Design review of a nanobody against a Spirochaetales LysR family regulator

The target, a LysR family transcriptional regulator from Spirochaetales, or possibly one domain of it: MDLDHRFGVRFTLKGSCGPFFGPGVVRLLCHIRSGLSLNKAAREMRMAYSKAWRIVKEAEKEFGFPLLESSIGGRDGGGSRLTSRGESVLDAYLLIEHQLLETAQRLYDQQLEPLLNPPK

The starting nanobody, numbered sequentially along its chain: QVQLVESGGGSVQAGGSLRLSCAASGSPLSHYITGWFRQAPGKEREGVAALFGRFGITYYADSVKGRFTVSLDNAKNTVYLQMNSLKPEDTALYYCAAGLGSFPLGLRPDDYDYWGQGTQVTVSA

This is the structural model for those sequences.
């Protein structure tokens, strides 16, 4: 936790077998949206490619639609990009997470921070 | 993936205005949270303003609220910081930043992945 935030918030969607969509897979998808292949996005996050592939496939299974699509004839023989629904889910997640964090910051500032750092 | 170049810094008397520009290449800034940070000599880098351009959400440090405005021009892939009613305390090296993070409070330097080289703003009394 950096010095500007005395707390953290994790927003995670849960499915039939536990968590399936949270900060890790979301950051992976953000890298792909910015232009990286799945392999390069995993490497950027110091994550094994097989793990990156599995967490994306698990999320697709839980949502019931693809998050990534292949690009035939891409430079690495099948690059990936977000599907339209993948883009929509990613945007929704980011907006929800943002609003949760704003609310948490306000409540922390009102209810907890004064108890930890009394004025005077 | 994105490269950022700031411009528009300079010297101005207190009460004056400046507009900083941050031109981006390599990827659309609408995919990022963009922010302006500043660092005065001997101080830690602090967040000034941020824009979650995809949603039109802005953040400002309390010290600049009402005086500074952040905006994005998607066609030029450029984020701006309009600085009005400048004070000597605004003197600093100003940085443009872009982030892909999951925790977009917008004013934490650690949430940003890409940084420009900075542009100096000096406000004389």
């Amino acid at each position: 936790m950096d010095l500007d935030h005395r707390f953290g918030v994790r927003f995670t969607l849960k499915g039939s077998c536990g968590p399936f969509f949270g900060p890790g897979v979301v950051r992976l998808l953000c890298h792909i949206r910015s232009g990286l292949s799945l392999n390069k996005a995993a490497r950027e996050m110091r994550m094994a490619y097989s793990k990156a592939w599995r967490i994306v496939k698990e999320a697709e299974k839980e949502f019931g639609f693809p998050l990534l699509e292949s690009s035939i004839g891409g430079r690495d023989g099948g690059g990936s990009r977000l599907t339209s629904r993948g883009e929509s889910v990613l945007d929704a997640y980011l907006l929800i997470e943002h609003q949760l964090l704003e609310t948490a910051q306000r409540l922390y500032d009102q209810q907890l921070e004064p108890l930890l750092n009394p004025p005077k | 993936q994105v490269q950022l170049v700031e411009s528009g810094g300079g010297s101005v008397q207190a009460g004056g205005s400046l507009r900083l520009s941050c031109a981006a290449s390599g990827s659309p800034l609408s995919h990022y949270i963009t922010g302006w940070f500043r660092q005065a000599p001997g101080k830690e880098r602090e967040g000034v303003a941020a824009l979650f351009g995809r949603f039109g959400i802005t953040y400002y440090a309390d010290s600049v609220k009402g005086r500074f405005t952040v905006s994005l021009d998607n066609a030029k892939n450029t984020v701006y910081l309009q600085m009005n009613s400048l004070k000597p305390e605004d003197t600093a090296l100003y940085y443009c930043a872009a982030g892909l993070g999951s925790f977009p409070l917008g004013l934490r330097p650690d949430d940003y992945d890409y940084w420009g080289q900075g542009t100096q703003v000096t406000v004389s009394a």

The site was mostly helical. One stretch of the target presented R27, C30, H31, R33 and S34, another ran from E87 to Q105, and a loop near the N-terminus bordered them. All structures and binding changes described here were computed, and none was confirmed by measurement. Each variant was compared with the parent sequence, the best design up to that point.

Should F55→H + I57→S + F103→Y + R108→K be adopted, the prediction was that the target would be held more weakly. In the binder's CDR2, F55 had rested against target D91 and L95, and I57 against target H98, while F103 and R108 in CDR3 were peripheral. The variant could not be placed reliably. More polar CDR2 side chains may have suited that surface poorly, but no single substitution could be blamed.

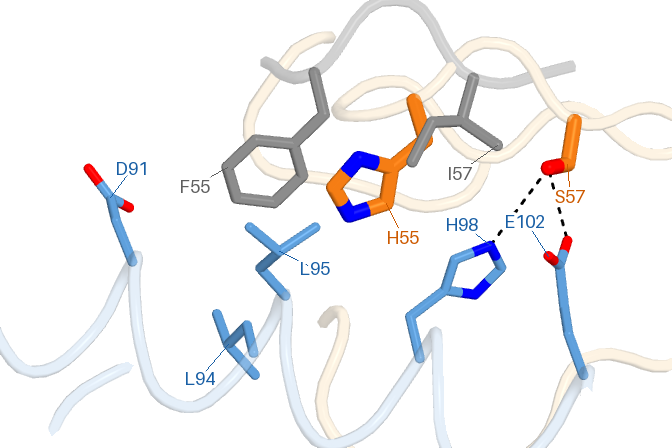
F55→H and I57→S near target D91, L95 and H98, with old side chains gray, new ones orange and target residues blue. Only one of the repeated predictions is pictured each time, with dashes for its possible hydrogen bonds; the text counts only contacts that most of the models share.

Introducing F55→A alone greatly decreased the binder's predicted affinity, and no dependable complex emerged. Alanine removes the ring that had covered target D91 and L95, suggesting that this patch needed a large side chain.

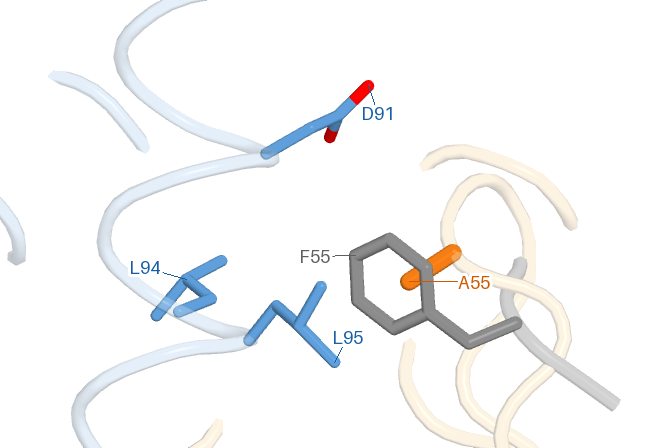
F55→A beside target D91, L94 and L95.

In the modelling, S102→Y in CDR3 appeared to compromise binding. The serine had only grazed target V26 and E97, and with tyrosine the binding arrangement became uncertain. There may have been too little room for a ring.

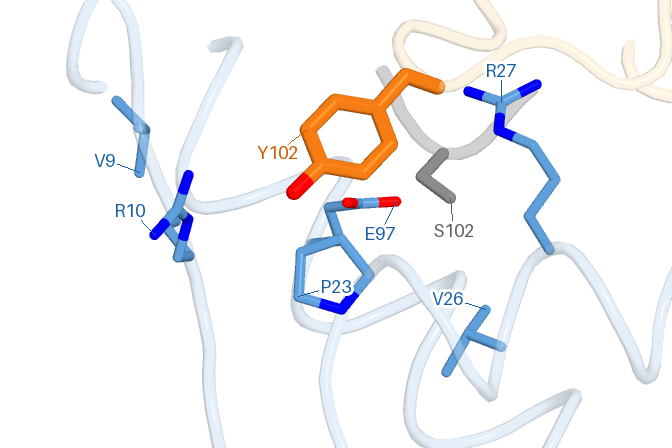
S102→Y with target V26, R27 and E97.

Against the target, P104→G in CDR3 made for a better predicted binder and was carried forward. Proline had lain against target H98 and hydrogen-bonded to it through the backbone, whereas glycine merely brushed target L101. Binder F52, however, now reached H98. A more flexible loop may have let its neighbours settle, since the local contacts alone did not explain the gain.

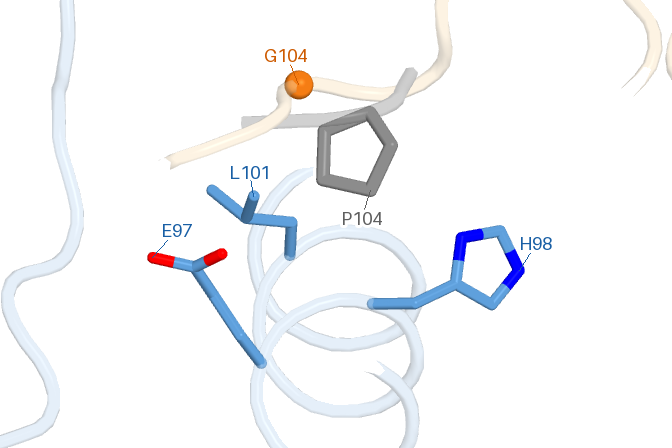
P104→G near target H98 and L101.

Here is what Y32→F + F52→W did: it raised predicted affinity, and the pair entered the parent sequence. In CDR1, F32 sat against target S34, which tyrosine had hardly reached. In CDR2, W52 kept the contact with target H98 and extended to L94, although binder F55 lost touch with that leucine. The broader indole plausibly covered the helix better, but neither substitution was tested alone.

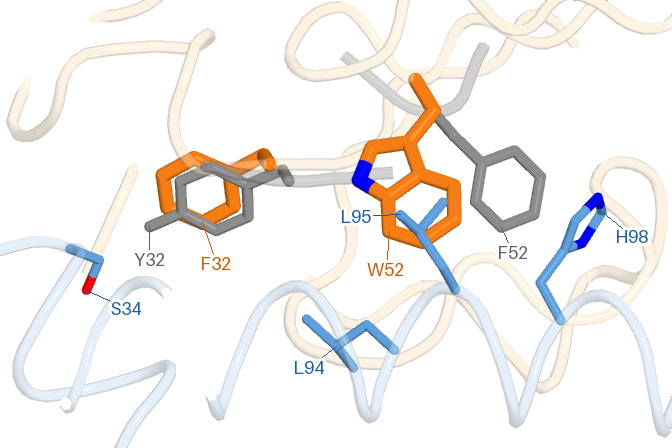
F52→W and Y32→F with target S34, L94 and H98.

With Y59→W + S102→T + F103→K + D110→E adopted, the target was expected to be held more tightly, and all four were kept. In CDR2, W59 retained tyrosine's contact with target H98 and hydrogen bond to E102, though not its packing against E102. In CDR3, T102 met target R27 and hydrogen-bonded to it, where serine had made only glancing contacts. K103 exchanged phenylalanine's contact with target H98 for a backbone hydrogen bond to E97, and E110 preserved the salt bridge to target R6. Binder L105 lost contact with target Q105. The new polar contacts may have helped, but the credit belonged to the group.

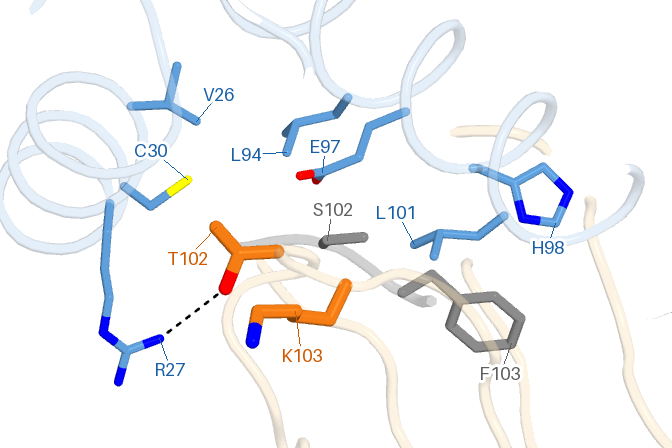
S102→T and F103→K among target V26, R27, E97 and H98.

Introducing F32→H + Y114→Q left predicted affinity about unchanged, so the parent sequence stood. H32 only skimmed target S34, Q114 in CDR3 gave up tyrosine's faint contact with target H31, and framework residue Q1 parted from target L36. These contacts seemed to contribute little.

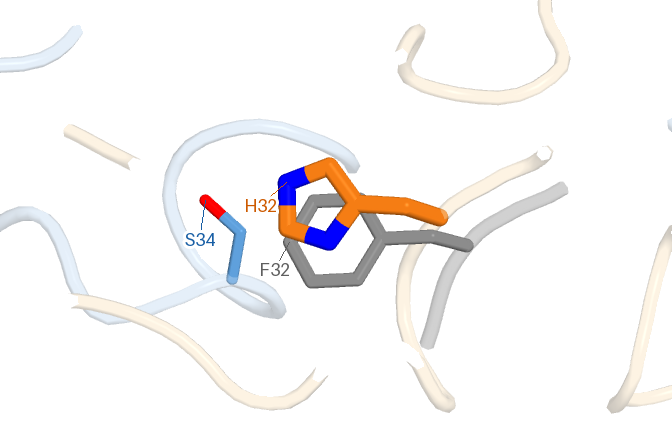
F32→H beside target S34.

By computation, F55→Y + D113→E appeared neutral and was not retained. Y55 stayed against target D91 and L95 and added a hydrogen bond to D91, but lacked the L94 contact that F55 had by then regained. In CDR3, E113 kept the salt bridge to target R27. Binder H31 and R54 lost packing against target R33 and D91, respectively. Preserving the ring and the charge may have been enough, or gains and losses may have cancelled.

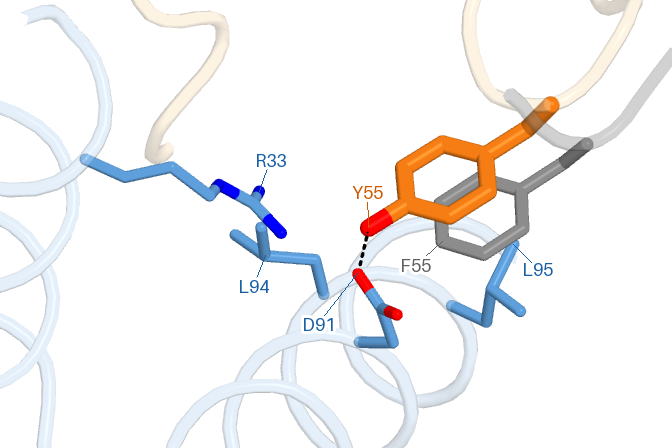
F55→Y with target D91, L94 and L95.

Against the target, H31→T in the binder's CDR1 made for a better predicted binder, which became the parent sequence. Histidine had leaned on target R33, while threonine contacted S34 as well. In CDR3, T102 picked up target V26 and K103 picked up P23, although G104 lost a backbone hydrogen bond it had formed to target H98. The compact side chain perhaps let the nanobody seat more closely.

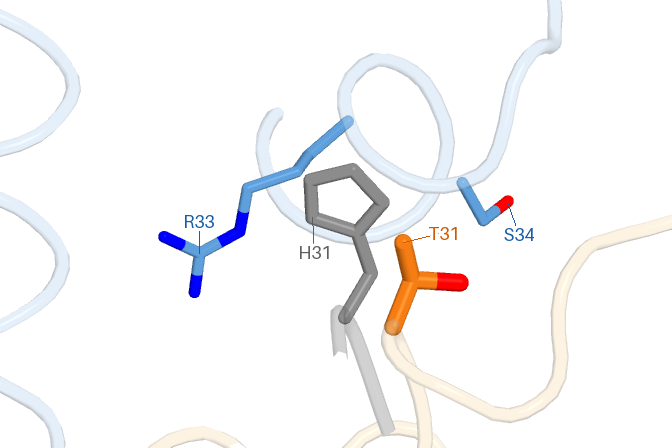
Binder H31→T beside target R33 and S34.

As for what D113→Y did, it lowered predicted affinity. Tyrosine still lay against target R27 but could not replace aspartate's salt bridge. Binder L100 also lost contact with R27, and T102 lost its hydrogen bond to R27 and its contact with target V26. With glutamate tolerated earlier, this suggested that a negative charge here held the arginine in place for its other partners.

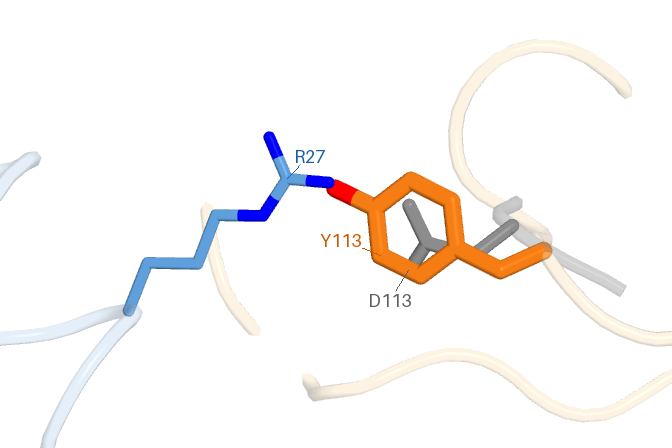
D113→Y next to target R27.

Were L105→Q adopted in CDR3, the target was predicted to be held about equally tightly, and the leucine stayed. Glutamine kept the contact with target L101 but not E102. The bond from binder G104 to target H98 returned, while K103 left target P23 and binder R108 came near the similarly charged target R6. The position apparently did not require a hydrophobic side chain.

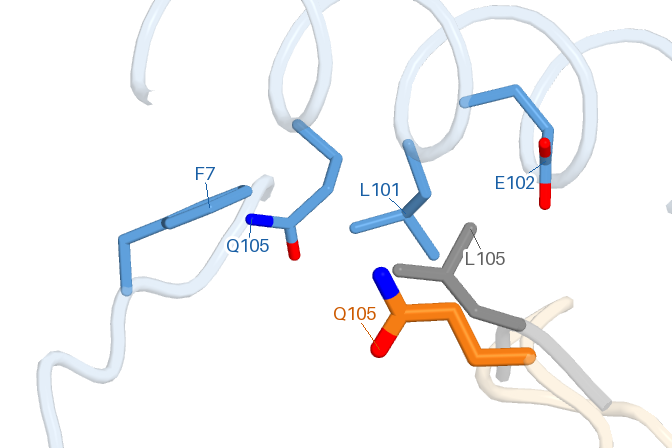
L105→Q near target L101 and E102.

Introducing R108→I made no clear difference to predicted affinity and was not carried forward. Arginine had just grazed target F7, and isoleucine found no lasting partner, as might be expected at the rim of an interface. Elsewhere, binder T102 gained target C30 and G104 bonded to H98, while K103 lost target P23 and E97.

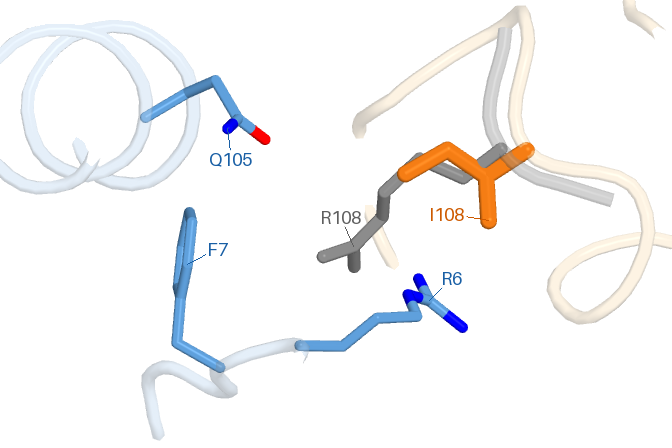
R108→I near target R6 and F7.

In the prediction, the reversion E110→D appeared neutral, so glutamate remained. Either acid formed the salt bridge to target R6, suggesting that side-chain length mattered little. The G104 bond to target H98 reappeared, while binder T102 and K103 slipped away from target V26 and P23.

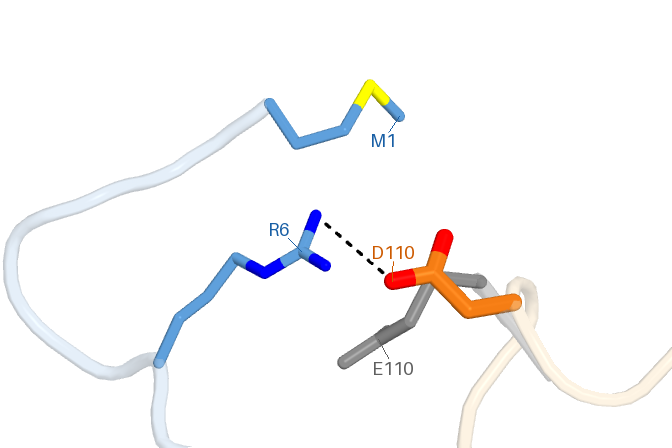
E110→D with target R6.

Against the target, F55→L made for a worse predicted binder. Leucine touched the same target residues, D91, L94 and L95, and the only contact lost was between binder T102 and target V26, so the contacts did not readily explain the drop. Given that tyrosine had been tolerated and alanine had not, a broad aromatic face probably fitted this patch better than hydrophobic bulk alone.

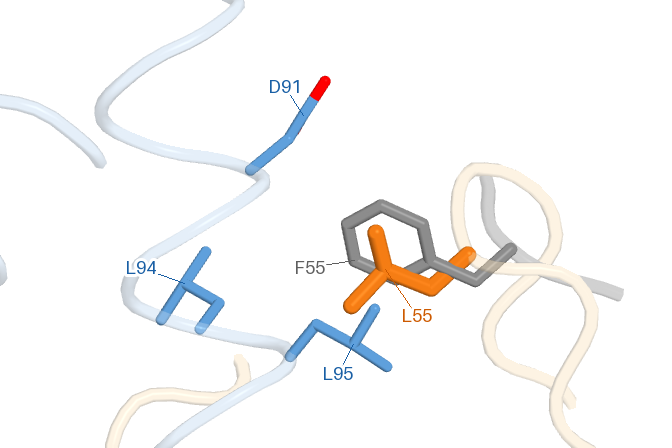
F55→L against target D91, L94 and L95.

What L100→E in CDR3 did was lower predicted affinity sharply. Leucine had nestled against target R27, C30 and H31, and the variant yielded no trustworthy binding mode. Despite the nearby arginine, this spot probably favored nonpolar packing, where burying a carboxylate would be costly.

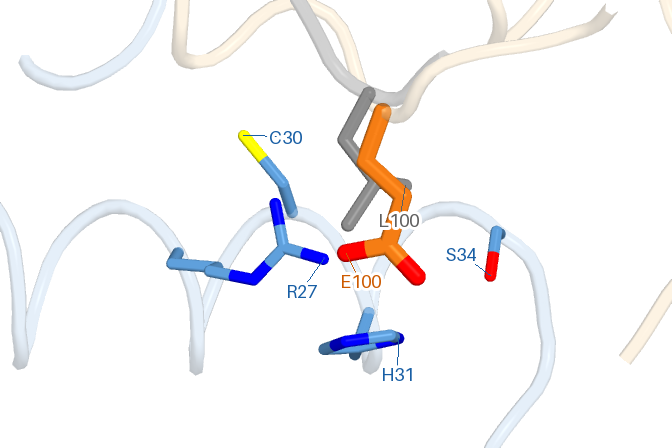
L100→E laid onto the parent's pose, with target R27, C30, H31 and S34.

Had Y114→W been adopted, the target would have been held about as tightly, by prediction, and the parent sequence stood. Tyrosine had lightly touched target H31 and E44, while tryptophan lay more fully against H31, and binder T102 lost target V26. With glutamine also tolerated, the position looked permissive.

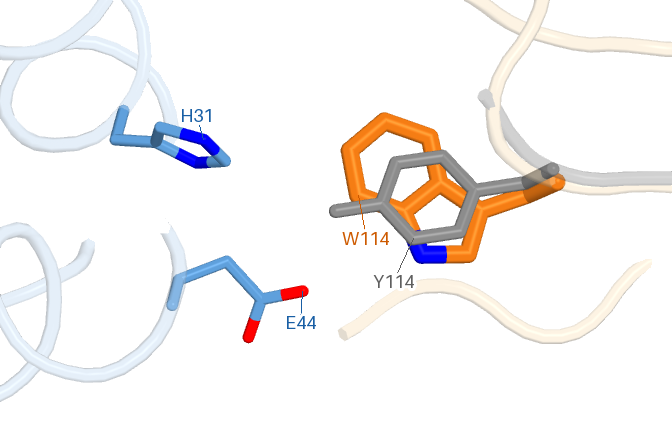
Y114→W near target H31 and E44.

The best design overall carried H31→T + Y32→F + F52→W + Y59→W + S102→T + F103→K + P104→G + D110→E. It was predicted to bind far better than the starting nanobody, with a confidently modelled interface.

Its sequence: QVQLVESGGGSVQAGGSLRLSCAASGSPLSTFITGWFRQAPGKEREGVAALWGRFGITWYADSVKGRFTVSLDNAKNTVYLQMNSLKPEDTALYYCAAGLGTKGLGLRPEDYDYWGQGTQVTVSA

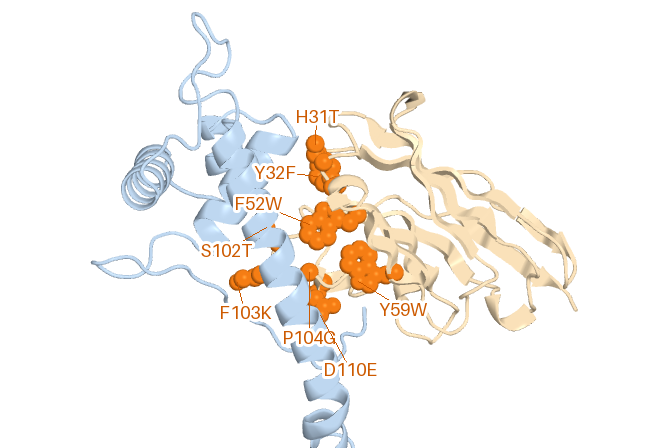
The final complex, target pale blue and binder pale orange, with side chains that differ from the start as orange spheres.

The predictions favored a binder that gripped both helical stretches. On one side, they called for phenylalanine or tyrosine at binder position 55, over target D91 and L95. Binder W52, I57 and W59 surrounded target H98, and R54 formed salt bridges with target E87 and D91, though none of these was tested alone. On the other side, they favored leucine at binder 100 against target R27, C30 and H31, an acid at 113 to pair with R27, and a small polar residue at 102. Threonine at binder 31 and glycine at 104 each improved predicted binding on its own. Either acid served at binder 110 opposite target R6, and positions 32, 105, 108 and 114 tolerated the changes tried. The things to avoid, by prediction, were a small or aliphatic residue at 55, an acid at 100, a bulky ring at 102 and loss of the negative charge at 113.